Antibody substitutions against a CheW-like domain

The target is a CheW-like domain-containing protein from Methylococcales, and its sequence may be a single domain of that protein. The site combines acidic, amide and hydrophobic side chains on strands, short helices and loops.

Target sequence: MHANPVDNMELPDSFAVLIFAGLQLLIPQNDIFSLEPTIDMTPAALSIGGVGQLQQSNQAYALYALSAELTLLNSCPESYRIAVLMKNVNPVYGVLCEQIDTIKRDQLSIHPVPAAMRRENSPLLALALVGEEVRYISSANALSRLLSH

Starting antibody Fv: VH: EVQLQESGPSLVKPSQTLSLTCSVTGDSITSDRWSWIRKFPGNKLEYMGYILPNGRTYYHPSLKSRISITRDTSKNQHYLQLSSVTTEDTATYYCANHALDYWGEGTLVTVSA VL: DIVLTQSPATLSVTPGDSVSLSCRASQSVLNVLHWYQQKSHESPRLLIKYASELASGIPSRFSGSGSGTDFTLSINSVETEDFGMYFCQQRADRPLTFGGGTKLEIK

Computed backbone of the complex, before any changes:
């Protein structure tokens, strides 16, 4: 019998919904440090592991843009107008997205990631159903597995 | 640890330019974004705008034609200029870091004939 | 612009009372809403960040709740040092905006 990691997961009462490239990615609201406009980003060389950075409170947040397949992009799409800065992670970083929304846990039906969908270093912790639509659950710590730090 | 102090004239005549200085100690002004906020009589707060480490600025749309935020990195200071003032610009002016967890003491500027 | 509407405008209480202050946003601001206290002749002071996280050095009698559009600041057993103005502030979208404030005053 395959272990069900959703049964052992501490789930927050509320999620932020990061929307980009047709994907809806849920992360705990408490993982968010701030929302900043992408236009404030300083573009950076790809050698730093992101598409740019943003200074806030004497820290440099490396900013990453993700594809619908949750792979790193080499440049920031024009539609990614929001930088979501994460907290309680080391090193600090942010993710760029098109839109952001909220959803409460009691509006979700949460399920484990099927074995057929599991991938090495995947940031996916679970799937969420909202009515008939499937959405992905991750966290700031889980997303960091895609990043060099 | 970060400290901010506003300075400038407390009285400005209508149609003149209001000019204020924010002196920052305990941090470099190139390591953050720095903001100006004002509080009107009647306790209304307005976020006026900010300056980025690279010198770019963001201004509240209602002020965009009259506001200028600049800096002098060698003095670790940033500046507010508000042109063509009217009595409606009478307020206490604050500088702060972008996160608004460090504020200056504020300075009251009265616009009066 | 995102409009934050605070109510009541004035709240008169006796020390020891417990109170709640409301902030309603014109559109969702997620949890990116902060509460500030401003006493007479002082600068604003951060009380609550991200709707519910107590800022450093703030007494535990202060708490915050809410997400999306409806937010509450609660003070359990008001002390004489708590009288003053309270402002909510959203940081979800530019321009950054403040609520109109609630004045907490002694009855």
């Amino acid at each position: 019998m395959h272990a069900n990691p959703v049964d052992n997961m501490e789930l927050p009462d509320s999620f932020a919904v990061l929307i980009f490239a047709g994907l809806q990615l849920l992360i705990p609201q408490n993982d968010i440090f701030s929302l900043e406009p992408t236009i404030d980003m300083t573009p950076a060389a790809l050698s730093i592991g992101g598409v740019g950075q943003l200074q806030q409170s004497n820290q440099a947040y490396a900013l990453y843009a993700l594809s619908a397949e949750l792979t790193l992009l080499n440049s920031c799409p024009e539609s990614y107008r929001i930088a979501v800065l994460m907290k309680n992670v080391n090193p600090v970083y942010g993710v760029l997205c098109e839109q952001i929304d909220t959803i409460k846990r009691d509006q979700l039906s949460i399920h484990p990631v099927p074995a057929a969908m599991r991938r090495e270093n995947s940031p996916l912790l679970a799937l969420a159903l909202v009515g008939e639509e499937v959405r992905y659950i991750s966290s700031a710590n889980a997303l960091s597995r895609l990043l060099s730090h | 640890e970060v400290q901010l102090q506003e300075s400038g004239p407390s009285l400005v005549k209508p149609s003149q330019t209001l000019s204020l200085t924010c002196s920052v100690t305990g941090d470099s002004i190139t390591s953050d974004r720095w903001s100006w906020i004002r509080k009107f009589p009647g306790n209304k707060l307005e976020y006026m705008g900010y300056i980025l480490p690279n010198g770019r600025t963001y201004y509240h749309p209602s002020l965009k034609s009259r506001i200028s935020i600049t800096r002098d990195t060698s003095k670790n200071q940033h500046y507010l200029q508000l042109s063509s003032v009217t009595t409606e610009d009478t307020a206490t002016y604050y500088c702060a870091n972008h996160a608004l967890d460090y504020w200056g003491e504020g300075t009251l500027v009265t616009v009066s004939a | 612009d995102i409009v934050l509407t605070q109510s009541p405008a004035t709240l008169s209480v006796t020390p020891g009372d417990s109170v709640s202050l409301s902030c309603r946003a014109s559109q969702s601001v997620l949890n990116v809403l902060h509460w500030y206290q401003q006493k007479s002749h002082e600068s604003p002071r951060l009380l609550i960040k991200y709707a519910s996280e107590l800022a450093s050095g703030i007494p535990s009698r202060f708490s915050g709740s809410g997400s999306g559009t409806d937010f509450t600041l609660s003070i359990n057993s008001v002390e004489t040092e708590d009288f003053g103005m309270y402002f909510c502030q959203q940081r979800a979208d530019r321009p950054l905006t403040f609520g109109g404030g609630t004045k907490l005053e002694i009855k």

All structures and outcomes here are computed rather than measured, with each effect based on how a structure prediction rates the interface. Residues are numbered sequentially along each chain. Antibody residues are marked heavy or light, and the rest belong to the target.

Initially, heavy Arg33 forms salt bridges with Glu36 and Asp40, while heavy Tyr50 and Leu52 rest against Asp40. The light chain reaches Gln29, Phe33, Pro37, Lys87, Ile100 and Thr102. Each step is made on the best design so far, called the reference, and compared with it.

Step 1. What does heavy R56K + light S28K + light L30F do? Result: Predicted affinity is about the same, so the reference stays. In CDR-H2, heavy Lys56 loses the hydrogen bond that arginine makes to the Ile39 backbone. In CDR-L1, light Lys28 grazes Asp101 where serine grazes Thr102, and light Phe30 keeps leucine's contact with Ile100 but not Thr102. The individual effects cannot be separated.

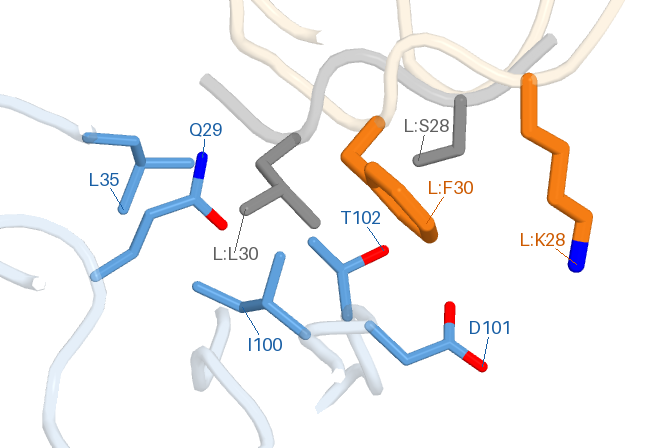
Light L30F and S28K near target Ile100, Asp101 and Thr102, with old side chains gray, new ones orange and target residues blue. Only one of the repeated predictions is pictured each time, with dashes for its possible hydrogen bonds; the text goes by what most predictions agree on, which may be fewer bonds.

Step 2. How does heavy S31M, in CDR-H1, fare? Result: The calculation favors it, and it becomes the reference. Serine only brushes Gln55 and Asn58, whereas methionine packs against both and Gln59, with a backbone-to-backbone hydrogen bond to Asn58. Heavy Asp27 and Asp32 also gain contact with Asn58 and Gln56, respectively. A long, flexible side chain probably helps seat the loop along these amides.

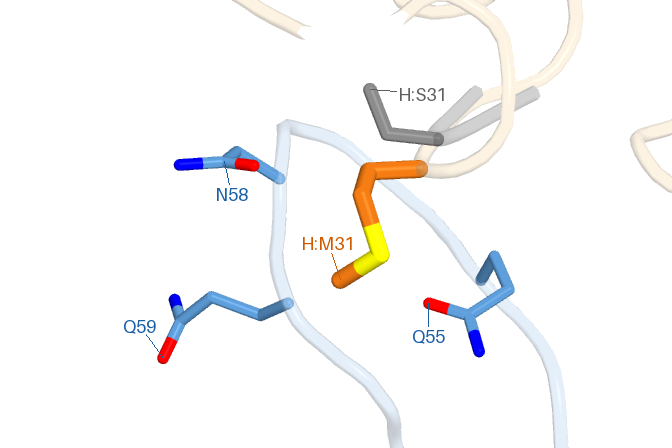
Heavy S31M with target Gln55, Asn58 and Gln59.

Step 3. What follows from light D93F, in CDR-L3? Result: This design is more likely to bind, by the model, and is carried forward. Neither residue touches the target consistently, so contacts do not explain the gain. Removing a negative charge near an acidic site is one possibility.

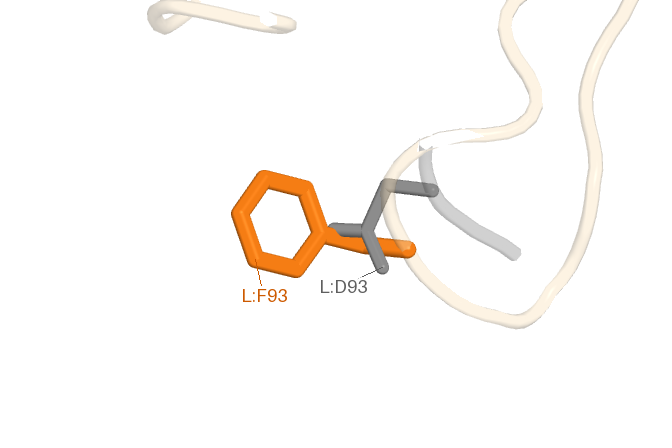
Light D93F, with no target residue close enough to be drawn.

Step 4. What happens with heavy A99W, in CDR-H3? Result: It is predicted to destabilize the complex greatly and is dropped. Alanine hardly meets Gln56, while tryptophan presses on Gln56 and Glu36, and the antibody shifts. Light-chain contacts with Phe33 and Thr102 appear, but heavy Met31 loses Gln55 and its backbone bond to Asn58. The large ring seems to displace CDR-H1.

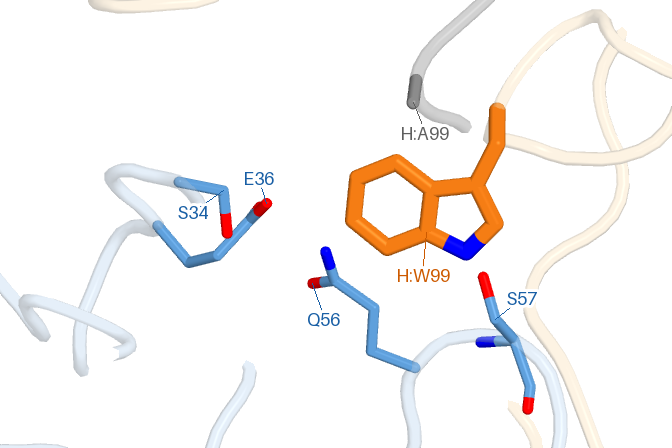
Heavy A99W with target Ser34, Glu36, Gln56 and Ser57.

Step 5. How does the model respond to heavy L52Y, in CDR-H2? Result: Predicted affinity is far lower, and the reference stands. Leucine lies against Asp40, but with tyrosine the model cannot place the antibody reliably. A longer, rigid ring may not fit there.

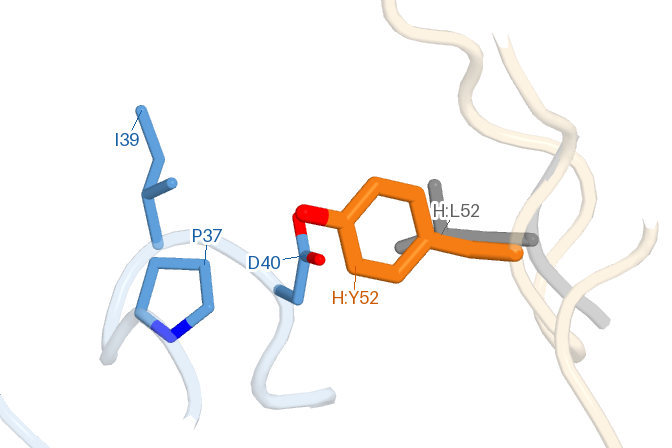
Heavy L52Y, laid onto the earlier design's pose, with target Pro37, Ile39 and Asp40.

Step 6. What comes of heavy M31S + D32G + H98V? Result: The combination is strongly disfavored by the calculation and is discarded. In the reference, heavy Met31 lies along Gln55 and Asn58 to Ala60, and heavy Asp32 packs against Gln56 and hydrogen-bonds to the Ser57 backbone. Heavy His98, in CDR-H3, lightly touches Glu36 and Gln56. The variant has no dependable pose. Shortening both CDR-H1 side chains may loosen that loop, but no single substitution can be blamed.

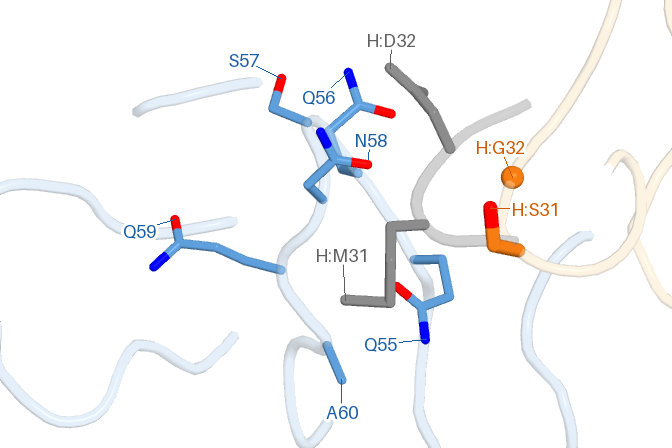
Heavy M31S and D32G with target residues Gln55 to Ala60.

Step 7. What about heavy D32W + heavy R33F + light R94Q? Result: By the model, this variant is much less likely to bind, and it is set aside. Its placement is uncertain. Aromatic rings replace the CDR-H1 side chains that bond to Ser57, Glu36, Asp40 and Gln56, and CDR-L3 gives up the arginine paired with Asp40. Lost polar bonds and added bulk could both contribute.

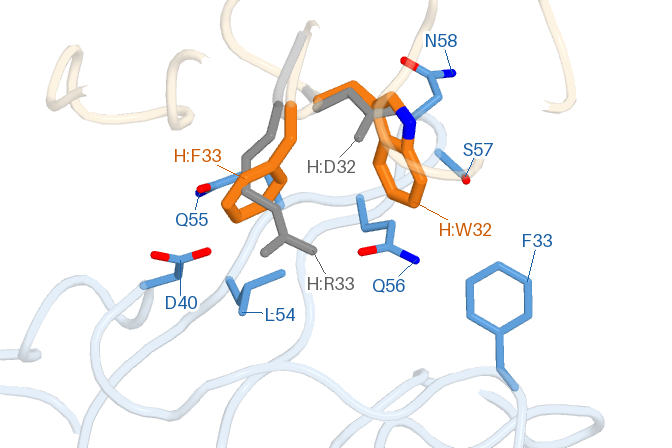
Heavy R33F and D32W, laid onto the earlier design's pose, with target Asp40 and Leu54 to Asn58.

Step 8. What does heavy R33I do alone? Result: Predicted affinity falls sharply, so arginine stays. Isoleucine can reproduce neither the salt bridges to Glu36 and Asp40 nor the hydrogen bond to Gln56, and no convincing pose emerges. A purely hydrophobic side chain seems ill suited to these polar surroundings.

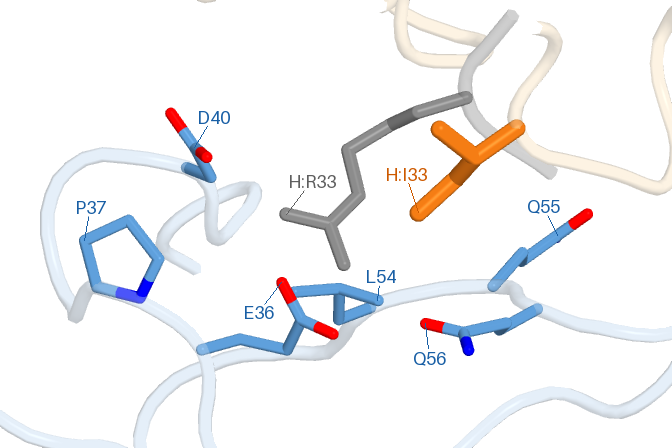
Heavy R33I with target Glu36, Asp40 and Gln56.

Step 9. How does light L30I, in CDR-L1, compare? Result: It is predicted to stabilize the complex and becomes the reference. Leucine only skims Ile100 in the preceding model, whereas isoleucine packs against Ile100 and Asp101. Heavy Arg33 also gains contact with Leu54. The two side chains are isomers, so branching nearer the backbone probably gives the better fit.

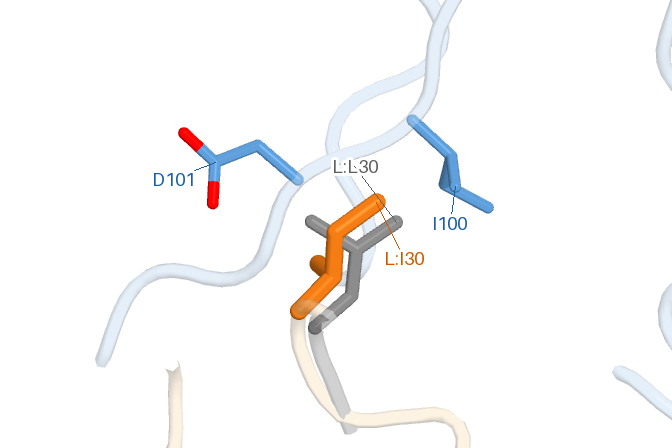
Light L30I with target Ile100 and Asp101.

Step 10. What does heavy L52Y do on this reference? Result: The calculation strongly disfavors it, and leucine stays. As in step 5, exchanging the leucine on Asp40 for tyrosine leaves no trustworthy pose, strengthening the inference that space here is limited.

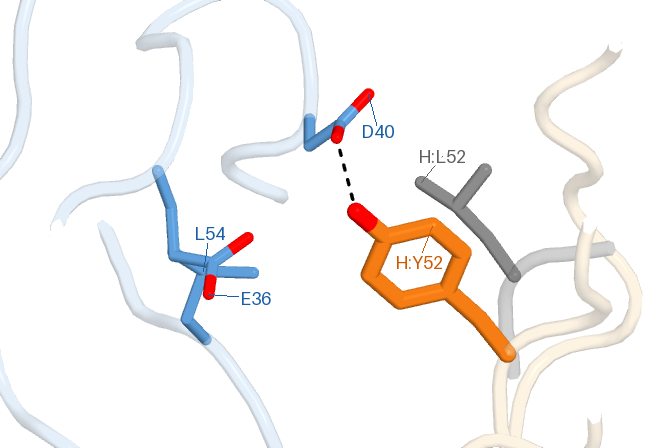
Heavy L52Y with target Glu36, Asp40 and Leu54.

Step 11. What is the effect of heavy M31S + heavy A99W + light V32L? Result: The design is about as likely to bind, by the model, and is not adopted. Heavy Ser31 keeps the backbone bond to Asn58 but loses methionine's packing, and heavy Trp99 rests on Phe33. In CDR-L1, light Leu32 packs against Ile32 and Leu35, where valine only grazes Leu35. The pose shifts, adding hydrogen bonds to Thr42 and Thr102 while heavy Arg33 loses packing on Asp40 and Leu54. Gains and losses may cancel.

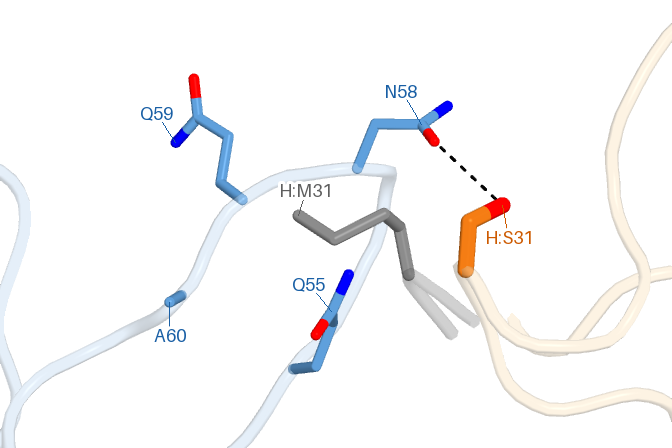
Heavy M31S with target Gln55, Asn58, Gln59 and Ala60.

Step 12. What does heavy M31S do by itself? Result: Predicted affinity is much lower, so methionine remains. Serine touches and hydrogen-bonds to Asn58, but the backbone-to-backbone bond and the packing on Gln55 and Gln59 disappear. Elsewhere, light Val32 and Arg94 gain contacts, while heavy Arg33 and light Tyr50 lose some. In this setting, serine apparently secures the loop less well.

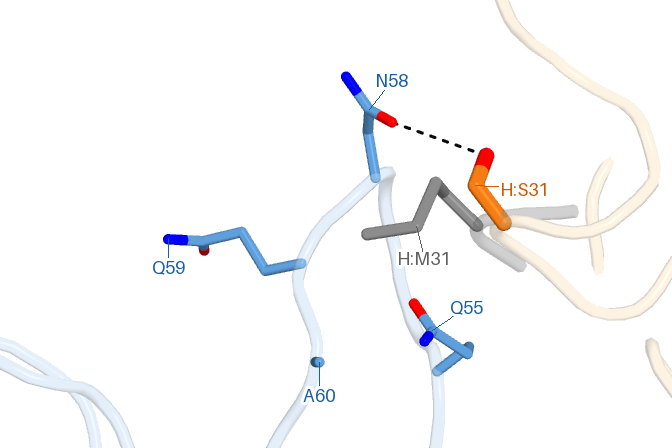
Heavy M31S with target Gln55, Asn58, Gln59 and Ala60.

Step 13. And heavy A99W by itself? Result: A large destabilization of the complex is predicted, and alanine is kept. Tryptophan packs on Phe33 and Gln56, and the antibody shifts again. The light chain gains contacts, but heavy Met31 leaves Gln55 and Gln59. Both heavy substitutions from step 11 are thus disfavored alone, suggesting that light V32L offsets them there or that their effects do not simply add.

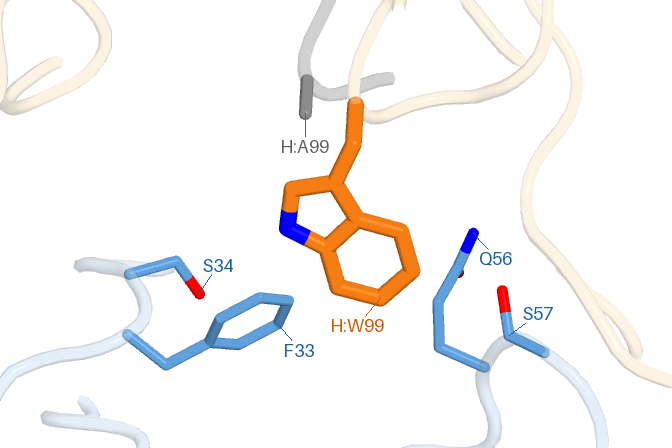
Heavy A99W with target Phe33, Ser34, Gln56 and Ser57.

Step 14. How does heavy R33Q + light V32L + light L96P fare? Result: Predicted affinity is higher, and all three enter the reference. Heavy Gln33 gives up arginine's salt bridges but hydrogen-bonds to the Gln55 backbone, which an isoleucine side chain cannot do. Light Leu32 again reaches the hydrophobic pair Ile32 and Leu35. Light position 96, in CDR-L3, has no lasting target contact as leucine or proline. Heavy His98 gains Gln56, while heavy Met31 loses Gln59. The credit cannot be divided, but a positive charge at heavy 33 appears dispensable in this combination.

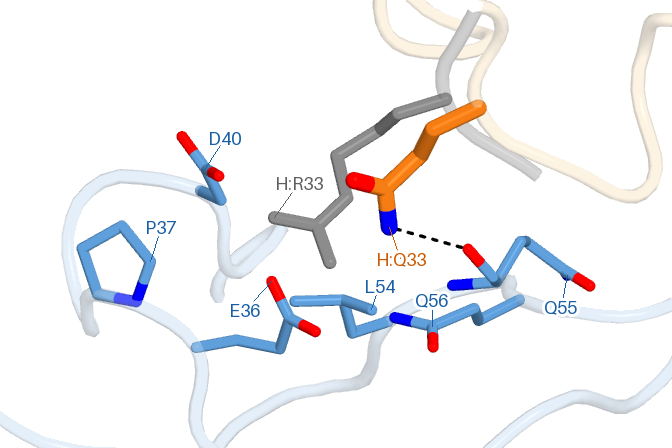
Heavy R33Q with target Glu36, Asp40, Gln55 and Gln56.

Step 15. What follows from light L32P? Result: The model makes binding far less likely, so leucine is retained. Proline keeps Leu35 but no longer reaches Ile32. Hydrogen bonds also vanish from light Asn31 to Asn30, light Ser67 to Gln29 and light Arg91 to Gln56. Proline's constrained backbone may reshape CDR-L1, spreading the loss beyond one contact.

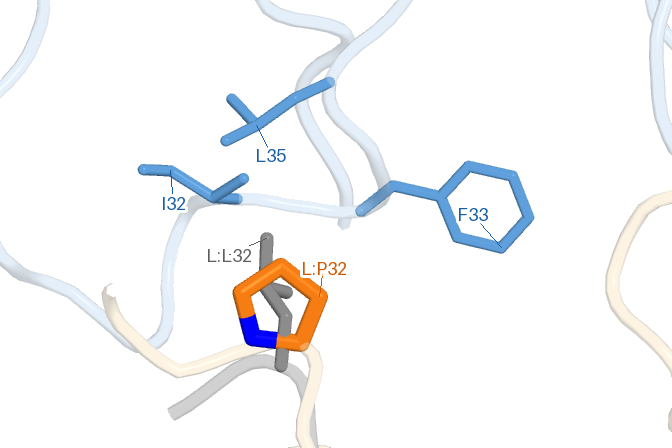
Light L32P with target Ile32, Phe33 and Leu35.

Step 16. What does heavy M31S do on the present reference? Result: The calculation is essentially indifferent, and methionine stays. Unlike in step 12, serine keeps the backbone-to-backbone bond with Asn58. It also makes another hydrogen bond to Asn58, and its backbone bonds to Gln55. Methionine's advantage seems to depend on whether the rest of the interface already holds this loop in place.

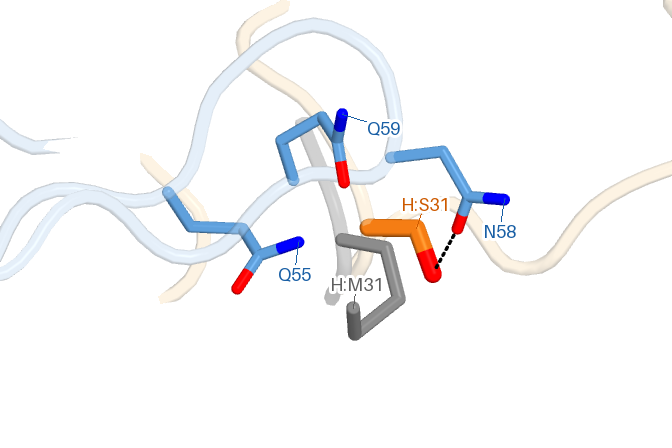
Heavy M31S with target Gln55, Asn58 and Gln59.

Step 17. What comes of heavy D32N + light L32I + light A92F? Result: The set is predicted to destabilize the complex severely and is not kept. It neutralizes the aspartate bonded to Ser57, changes the branching against Ile32 and Leu35, and puts a ring in CDR-L3 where alanine just touches Leu35. Crowding near Leu35 is plausible, but without a reliable pose the cause remains open.

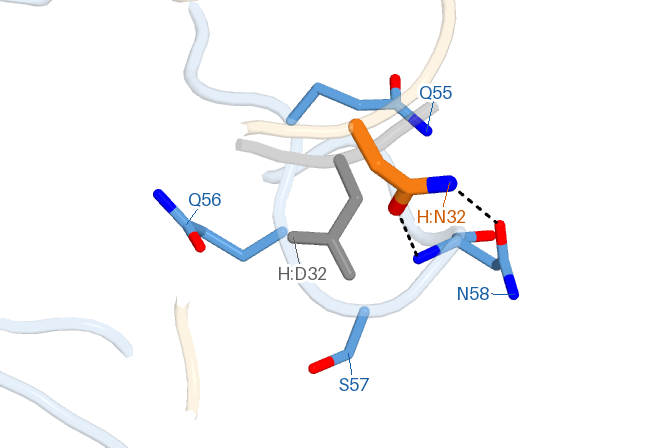
Heavy D32N with target Gln55, Gln56, Ser57 and Asn58.

The best design comes from step 14 and carries heavy S31M + R33Q and light L30I + V32L + D93F + L96P. Its predicted affinity is far higher than that of the starting antibody, and its interface is modelled with confidence.

Final sequences: VH: EVQLQESGPSLVKPSQTLSLTCSVTGDSITMDQWSWIRKFPGNKLEYMGYILPNGRTYYHPSLKSRISITRDTSKNQHYLQLSSVTTEDTATYYCANHALDYWGEGTLVTVSA VL: DIVLTQSPATLSVTPGDSVSLSCRASQSVINLLHWYQQKSHESPRLLIKYASELASGIPSRFSGSGSGTDFTLSINSVETEDFGMYFCQQRAFRPPTFGGGTKLEIK

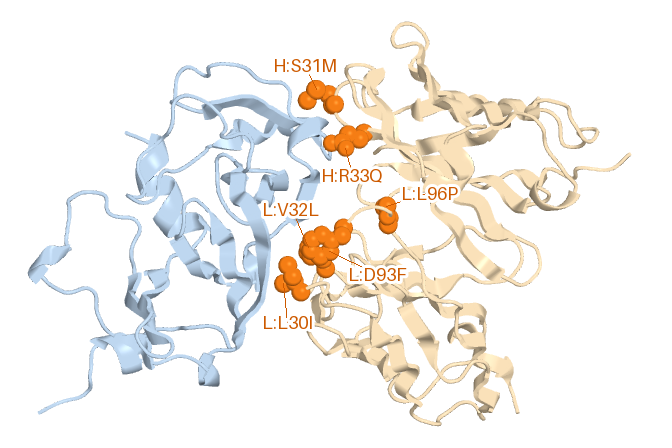
The final complex, with the target pale blue, the antibody pale orange and side chains that differ from the start as orange spheres.

Against this target, the predictions favor a CDR-H1 that lies along Gln55 to Asn58 and hydrogen-bonds to their backbone. Heavy 31 suits methionine, though serine matches it in the final setting. Heavy 32 remains aspartate, which is only ever changed in combinations. Heavy 33 appears to need a polar hydrogen-bond donor, either arginine or, alongside the step 14 light substitutions, glutamine. The acidic residues keep their partners: heavy Tyr50 and Leu52 meet Asp40, while heavy His98 and light Arg91 bond to Glu36.

On the light chain, the predictions favor hydrophobic packing: isoleucine at 30 against Ile100, leucine at 32 against Ile32 and Leu35, and phenylalanine at 93, which reaches Leu35 and Ile100 in the final model. Light Tyr50 on Phe33 and the salt bridge from light Glu53 to Lys87 support this side. The model argues against tyrosine at heavy 52, isoleucine at heavy 33, proline at light 32 and tryptophan introduced alone at heavy 99.